Scientist: The target is a secreted protein: MLGLMMTLAVGACTVENARYVLRDDADVQARFLVVASGPHWPAQVALRLHASRTGADAWFLPWSGGSDDSQHLASTTDVTAPGWQPPDPDGGPRPLGDVGYIGTDASYRVLGDVPRAGLPAPAHFLLPDLREALWYRAAPGQRQAIARQFFDLDSCATM

The starting design is a 65-residue minibinder: MPPPDKQEAALEVWFRLEVRSIEKRVKKAGKVTKKDAAEFISVVRTFLGMRDSIRRAKRRAEAAQ

In silico complex, binder last:
Amino acid sequence: MLGLMMTLAVGACTVENARYVLRDDADVQARFLVVASGPHWPAQVALRLHASRTGADAWFLPWSGGSDDSQHLASTTDVTAPGWQPPDPDGGPRPLGDVGYIGTDASYRVLGDVPRAGLPAPAHFLLPDLREALWYRAAPGQRQAIARQFFDLDSCATM
Amino acid sequence: MPPPDKQEAALEVWFRLEVRSIEKRVKKAGKVTKKDAAEFISVVRTFLGMRDSIRRAKRRAEAAQ
């Protein structure tokens, strides 16, 4: 039983089961949650960034678009809150704006799309604009400097 | 010229895409606005800061061995 579970977990870590830690800043963690995000947000996951020292959360929806199919995370509110609805992609509120996204495999080769529910999790990802977004959008006294680093896959929460 | 480090190469993909996005917008508009220039400066500063952080972490890891 245990050996079979470990084998399946190694070969089957999906986006919604992946847990990440920010390199050089273990206080900051990330995970994806499955959400019913509608046809305008086809990834069907939300990213939760959590700072365990302060308890602060930030929430994002993956998307890609534009003429170059650039990859982004669009800021949203707590997707677990009662009554949360996916925002209008063309005018909905984005509390922290958009941040760029680059995901990679374990060898740091860039993956061709944003994270999506049910697909293999990236081993690493970057959010290059995140530090600036959190600094400009945080309330005074709640600002948190985020390390300029990769988020690294730390564990896989499989059932 | 030696190939770039794999971690830096991933960051460079992001950088090239951001620069290309700005270039396409400038070409479509036929001009460079103050907003476009500020965005480009921000992208460059972000790239350099992240590259420095990646390089420092690698040097720390090597020194600890």

Where do they meet?

Colleague: Two binder helices lie across target strands bearing I102 and L126, and loops bearing Y108, P128 and F150. Polar target residues, including R23, D24 and S67, flank this patch. All structures and outcomes here are computed, not measured.

Scientist: What happens to predicted binding with the binder mutations K6L, R20Y, K24N and I54M?

Colleague: It gets much weaker. In helix 1, N24 loses the lysine's hydrogen bond to target S67, while L6 and Y20 remain peripheral. In helix 2, M54 adds target L126 to its F150 contact. The lost bond may matter, but no mutation is isolated.

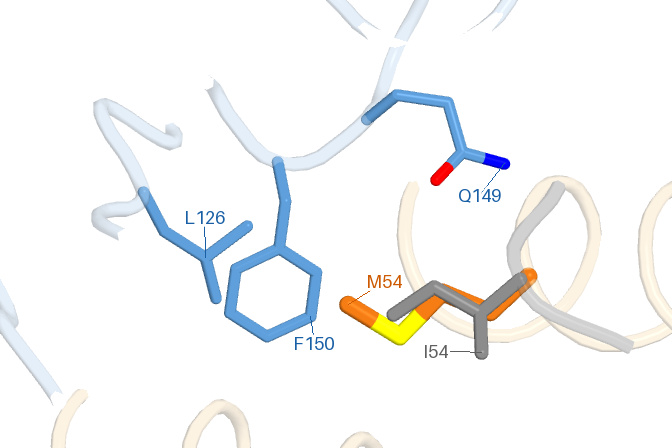
I54M near target L126, Q149 and F150, with the old side chain gray, the new orange and target residues blue. Here and below, any dashes link polar atoms that lie close in one sampled model; some don't hold up in repeat predictions, and the text doesn't count them.

Scientist: Is the L11Q, R60A variant predicted to bind more strongly than the starting design?

Colleague: No, far more weakly, with no reliable placement on the target. L11 rests against target L126, and R60 forms a salt bridge with target D24. Glutamine makes the first position polar, and alanine removes the charge from the second. Either could be costly.

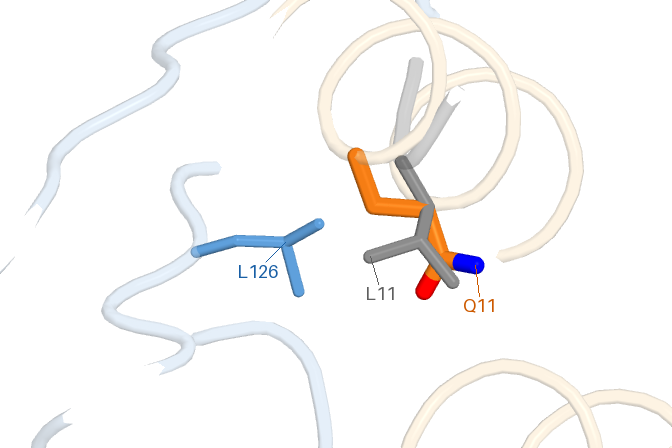
L11Q, overlaid on the earlier pose, beside target L126.

Scientist: Do A10I, R20T, S53Y and A57V bring about stronger predicted binding?

Colleague: No, it weakens sharply, and the pose is uncertain. The original S53 hydrogen-bonds to target Q149 and the R148 backbone, where a bulky tyrosine may not fit. The other three original residues touch the target only lightly, but their replacements could contribute too.

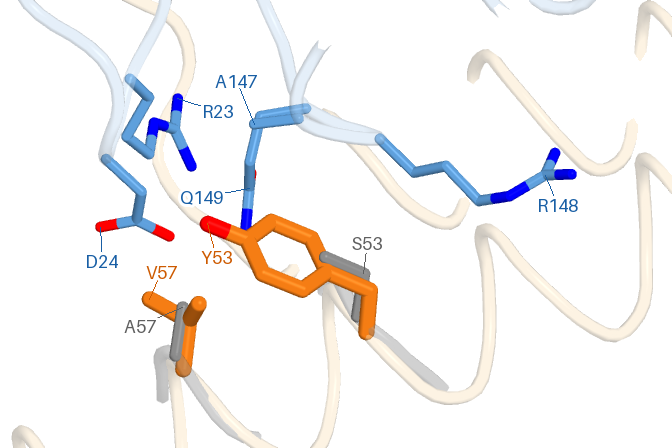
S53Y and A57V, overlaid on the earlier pose, near target D24, R148 and Q149.

Scientist: What do the predictions make of Q7M with M50V?

Colleague: Binding is roughly unchanged. M7 keeps the packing against target Y108 and F150 but gives up glutamine's hydrogen bond to R23. V50, though shorter than methionine, still reaches target L126, P128 and R148, and binder T46 picks up target D129. We keep the starting design.

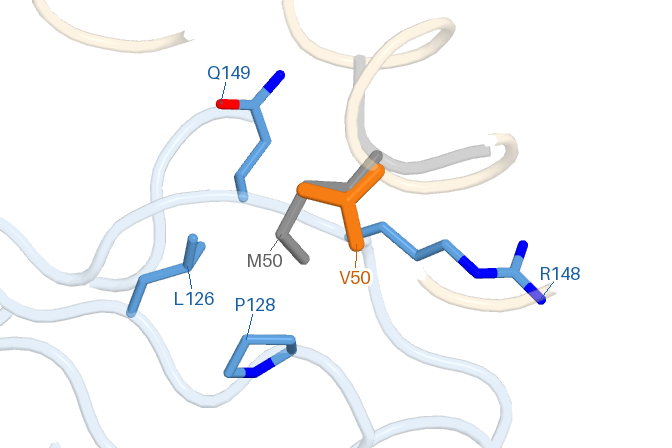
M50V near target L126, P128 and R148.

Scientist: Is the L11Q, A57S design expected to be a stronger binder?

Colleague: No, equivalent. Q11 only grazes target L126, S57 sits loosely by R23, D24 and Q149, and binder A10 gains packing against target F150. So glutamine can be tolerated at position 11, which casts suspicion on R60A in the earlier pair.

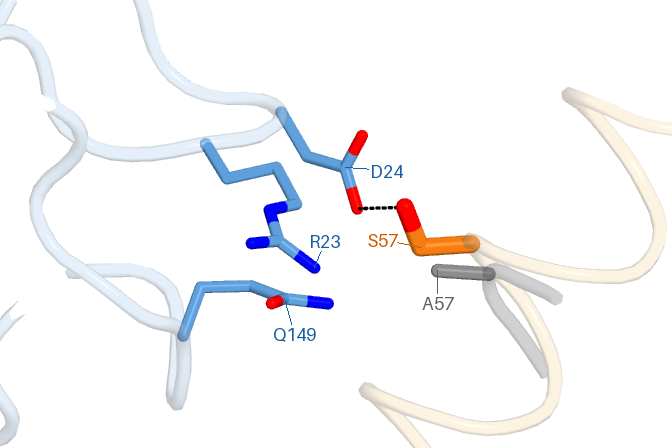
A57S near target R23, D24 and Q149.

Scientist: Does A10I with T46V strengthen modelled binding?

Colleague: No, it weakens greatly, and the binder has no dependable pose. A10 faces a pocket of target I102, T104, Y108, V110 and F150, while T46 lies against target P128. Both designs containing isoleucine at 10 fare badly, suggesting crowding, though losing the hydroxyl at 46 could also matter.

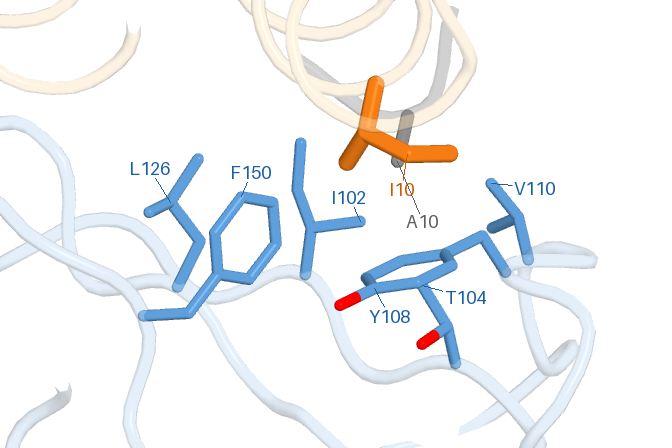
A10I among target I102, T104, Y108, V110 and F150.

Scientist: What happens in the model with A10G, E18K, K24R and R60E?

Colleague: Binding gets far weaker, with no trustworthy pose. E60 would put a negative charge where arginine pairs with target D24, and glycine removes the pocket-facing methyl and tends to destabilize helices. The charge also reverses near target H72, and the partner of target S67 changes, so the cause is unresolved.

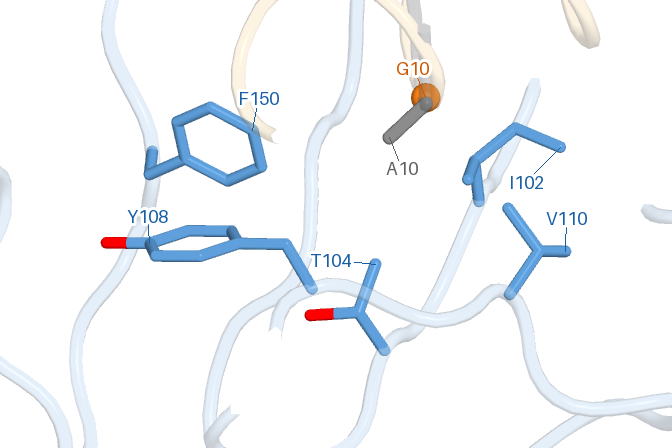
A10G, overlaid on the earlier pose, near target I102, Y108 and F150.

Scientist: Is the variant with P3E, A10V, V13T and T46S a stronger predicted binder?

Colleague: Yes, stronger, and it becomes the current lead. V10 packs against target I102, T104, Y108 and F150, which alanine only brushes. T13 keeps valine's contacts with I102 and V110, position 46 trades P128 for D129, and E3 makes no lasting contact. Elsewhere, binder K6, L11 and S21 gain contacts while S53 and I54 lose some. Filling the pocket is a plausible explanation, although all four mutations arrive together.

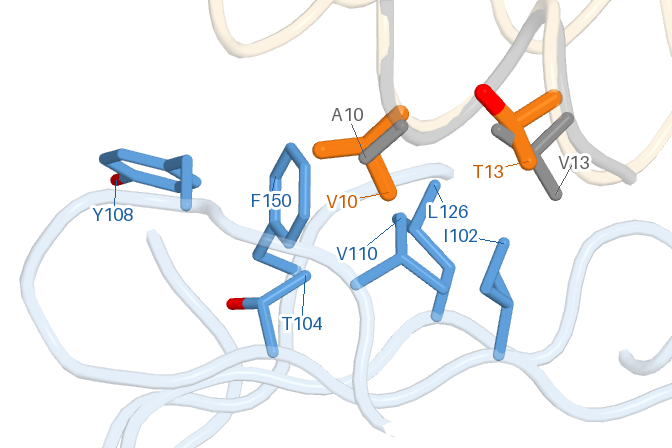
A10V and V13T near target I102, T104, Y108, V110 and F150.

Scientist: Do L11F and R45Q give stronger predicted binding than the current lead?

Colleague: No, binding weakens. F11 keeps target L126 but loses P128, perhaps because a rigid ring fits less well than leucine. Q45 loses arginine's glancing contact with target E132, and binder S42 no longer hydrogen-bonds to that glutamate. Binder I54 regains target F150, apparently without compensating.

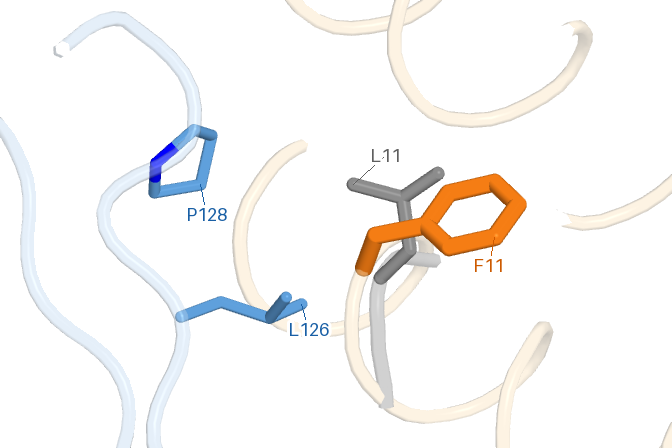
L11F beside target L126 and P128.

Scientist: What is expected if we go with V10G and R20K?

Colleague: Much weaker binding, and no settled pose. Glycine would empty the pocket that valine fills. In the current lead, R20 forms a salt bridge with target D69, and lysine at least keeps that charge, so V10G is the likelier cause.

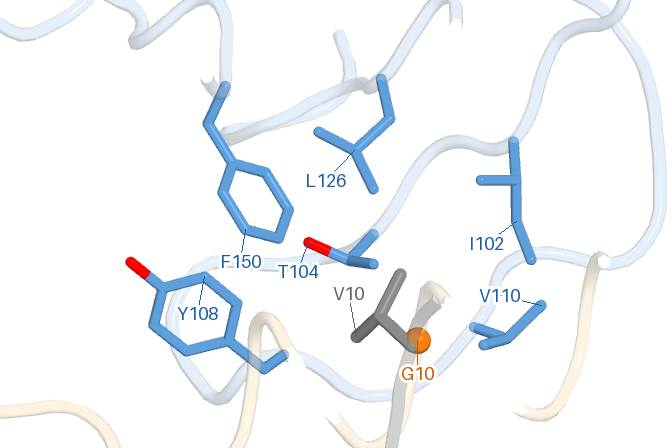
V10G, overlaid on the earlier pose, near target I102, T104, Y108 and F150.

Scientist: With Q7M and M50V added to the current lead, is the variant a stronger binder?

Colleague: Yes, it is predicted to be, and both mutations carry forward. M7 packs against target R23, Y108 and F150, and V50 retains methionine's partners. Binder S42 loses its bond to target E132, but E3 now forms a salt bridge with target R23, and both hydrogen-bonds to and packs against Y108. Perhaps glutamate takes over the polar role of Q7. That would explain why this pair is neutral in the starting design, which has proline at 3.

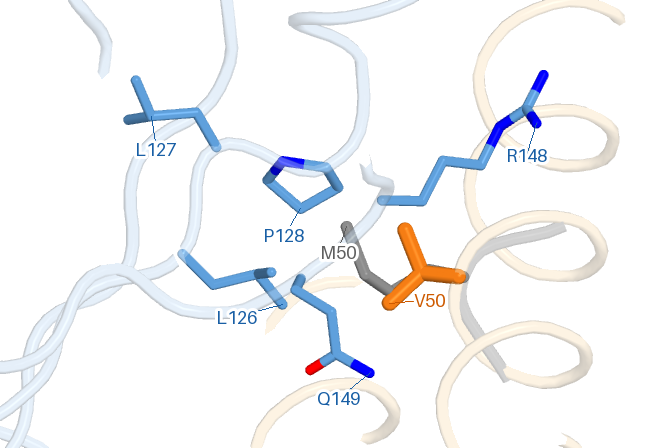
M50V near target L126, P128 and R148.

Scientist: Do E3R and R60T bring about stronger computed binding?

Colleague: No, it falls steeply, and the binder shifts. Both salt bridges, to target R23 and D24, disappear. R3 lies against target D68 instead, possibly repelled by R23, and T60 has no stable partner. Binder M7, V10 and S46 also lose packing contacts.

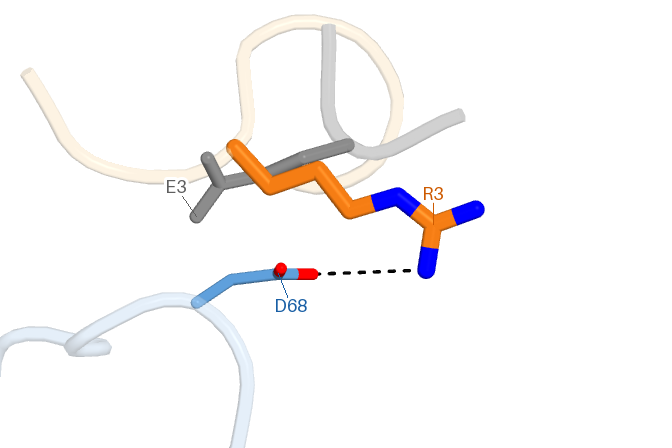
E3R near target D68, with the old binder overlaid on the new pose.

Scientist: What happens to modelled binding with L11Q and S46D?

Colleague: It gets much weaker, leaving the pose uncertain. S46 sits against target P128 and D129, so aspartate would bring like charges together. That seems the likelier problem, since Q11 is tolerated in an earlier design, though replacing leucine against L126 and P128 may cost more here.

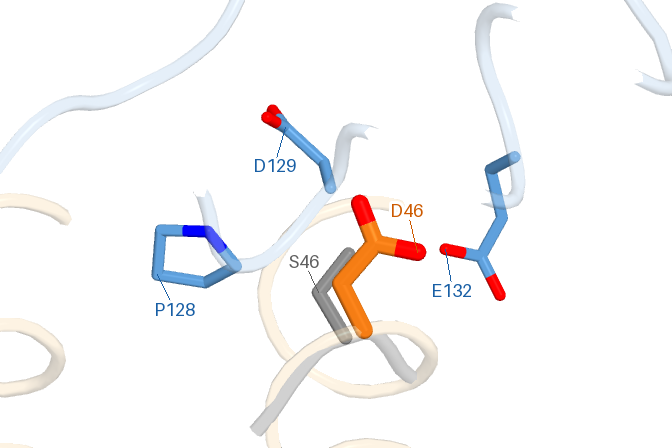
S46D, overlaid on the earlier pose, near target P128, D129 and E132.

Scientist: Is the W14R, E18D design predicted to be a stronger binder?

Colleague: No, a far weaker one, with no convincing placement. W14 spans target I102 and P128, and arginine would swap its broad ring for a charge on a hydrophobic surface. E18 only skims target S70, Q71 and H72, so losing tryptophan probably matters more.

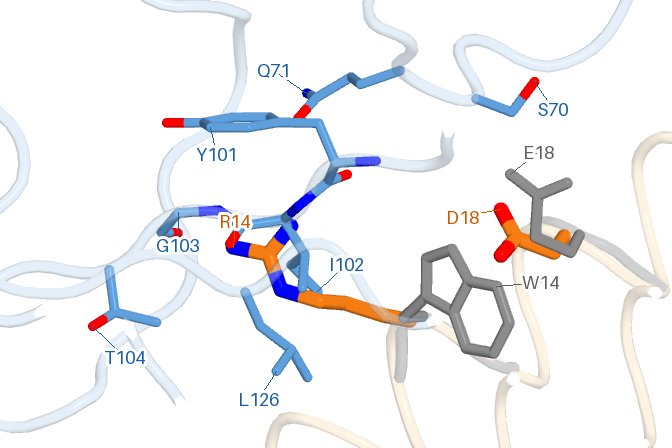
W14R and E18D, overlaid on the earlier pose, near target S70, Q71, I102 and L126.

Scientist: Do K6L and T13V yield stronger predicted binding?

Colleague: No, it about matches the current lead, which stays. L6 lies against target Y108 as lysine does, and V13 meets I102 and V110 as the similarly shaped threonine does. Binder S21 gains packing against target D68. Neither the charge at 6 nor the hydroxyl at 13 seems essential.

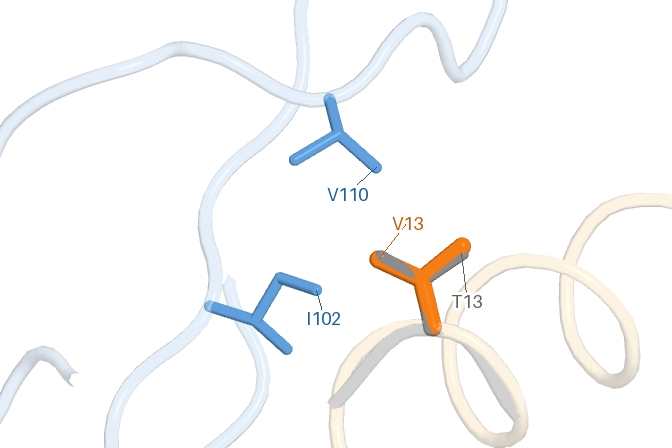
T13V beside target I102 and V110.

Scientist: What happens in the predictions with V50L and R60Q?

Colleague: Binding gets weaker. L50 keeps target L126, P128 and R148, whereas neutral Q60 loses the salt bridge to D24, the more likely cause. Every design replacing R60 falls behind, though each carries other mutations too.

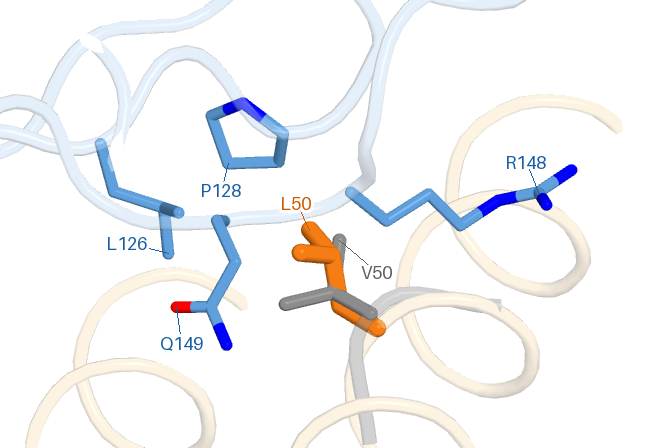
V50L near target L126, P128 and R148.

Scientist: Which design is best overall?

Colleague: The one carrying P3E, Q7M, A10V, V13T, T46S and M50V, which has a confidently modelled interface and is predicted to bind better than the start: MPEPDKMEAVLETWFRLEVRSIEKRVKKAGKVTKKDAAEFISVVRSFLGVRDSIRRAKRRAEAAQ

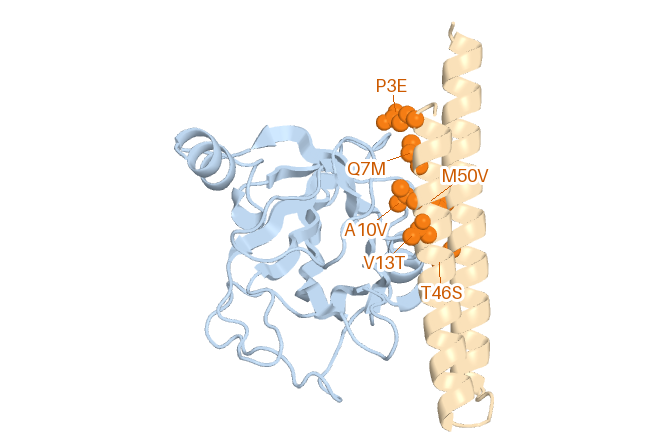
The final complex, with the target pale blue, the binder pale orange and side chains that differ from the start as orange spheres.

Scientist: So what does this target want from a binder?

Colleague: The predictions favor a hydrophobic center on helix 1: valine at 10 in the pocket by target I102, Y108 and F150, leucine at 11 on L126 and P128, tryptophan at 14 across I102 and P128, and methionine at 7 against Y108 and F150. On helix 2, they favor compact side chains: serine at 46, valine at 50, and serine at 53 bonding to target R148 and Q149. At the edge, they favor glutamate at 3 for target R23 and arginine at 60 for target D24. Positions 6 and 13 look more forgiving.

With the caveat that no mutation is tested alone, the predictions argue against glycine or isoleucine at 10, phenylalanine at 11, arginine at 3 or 14, aspartate at 46, tyrosine at 53, and losing the positive charge at 60.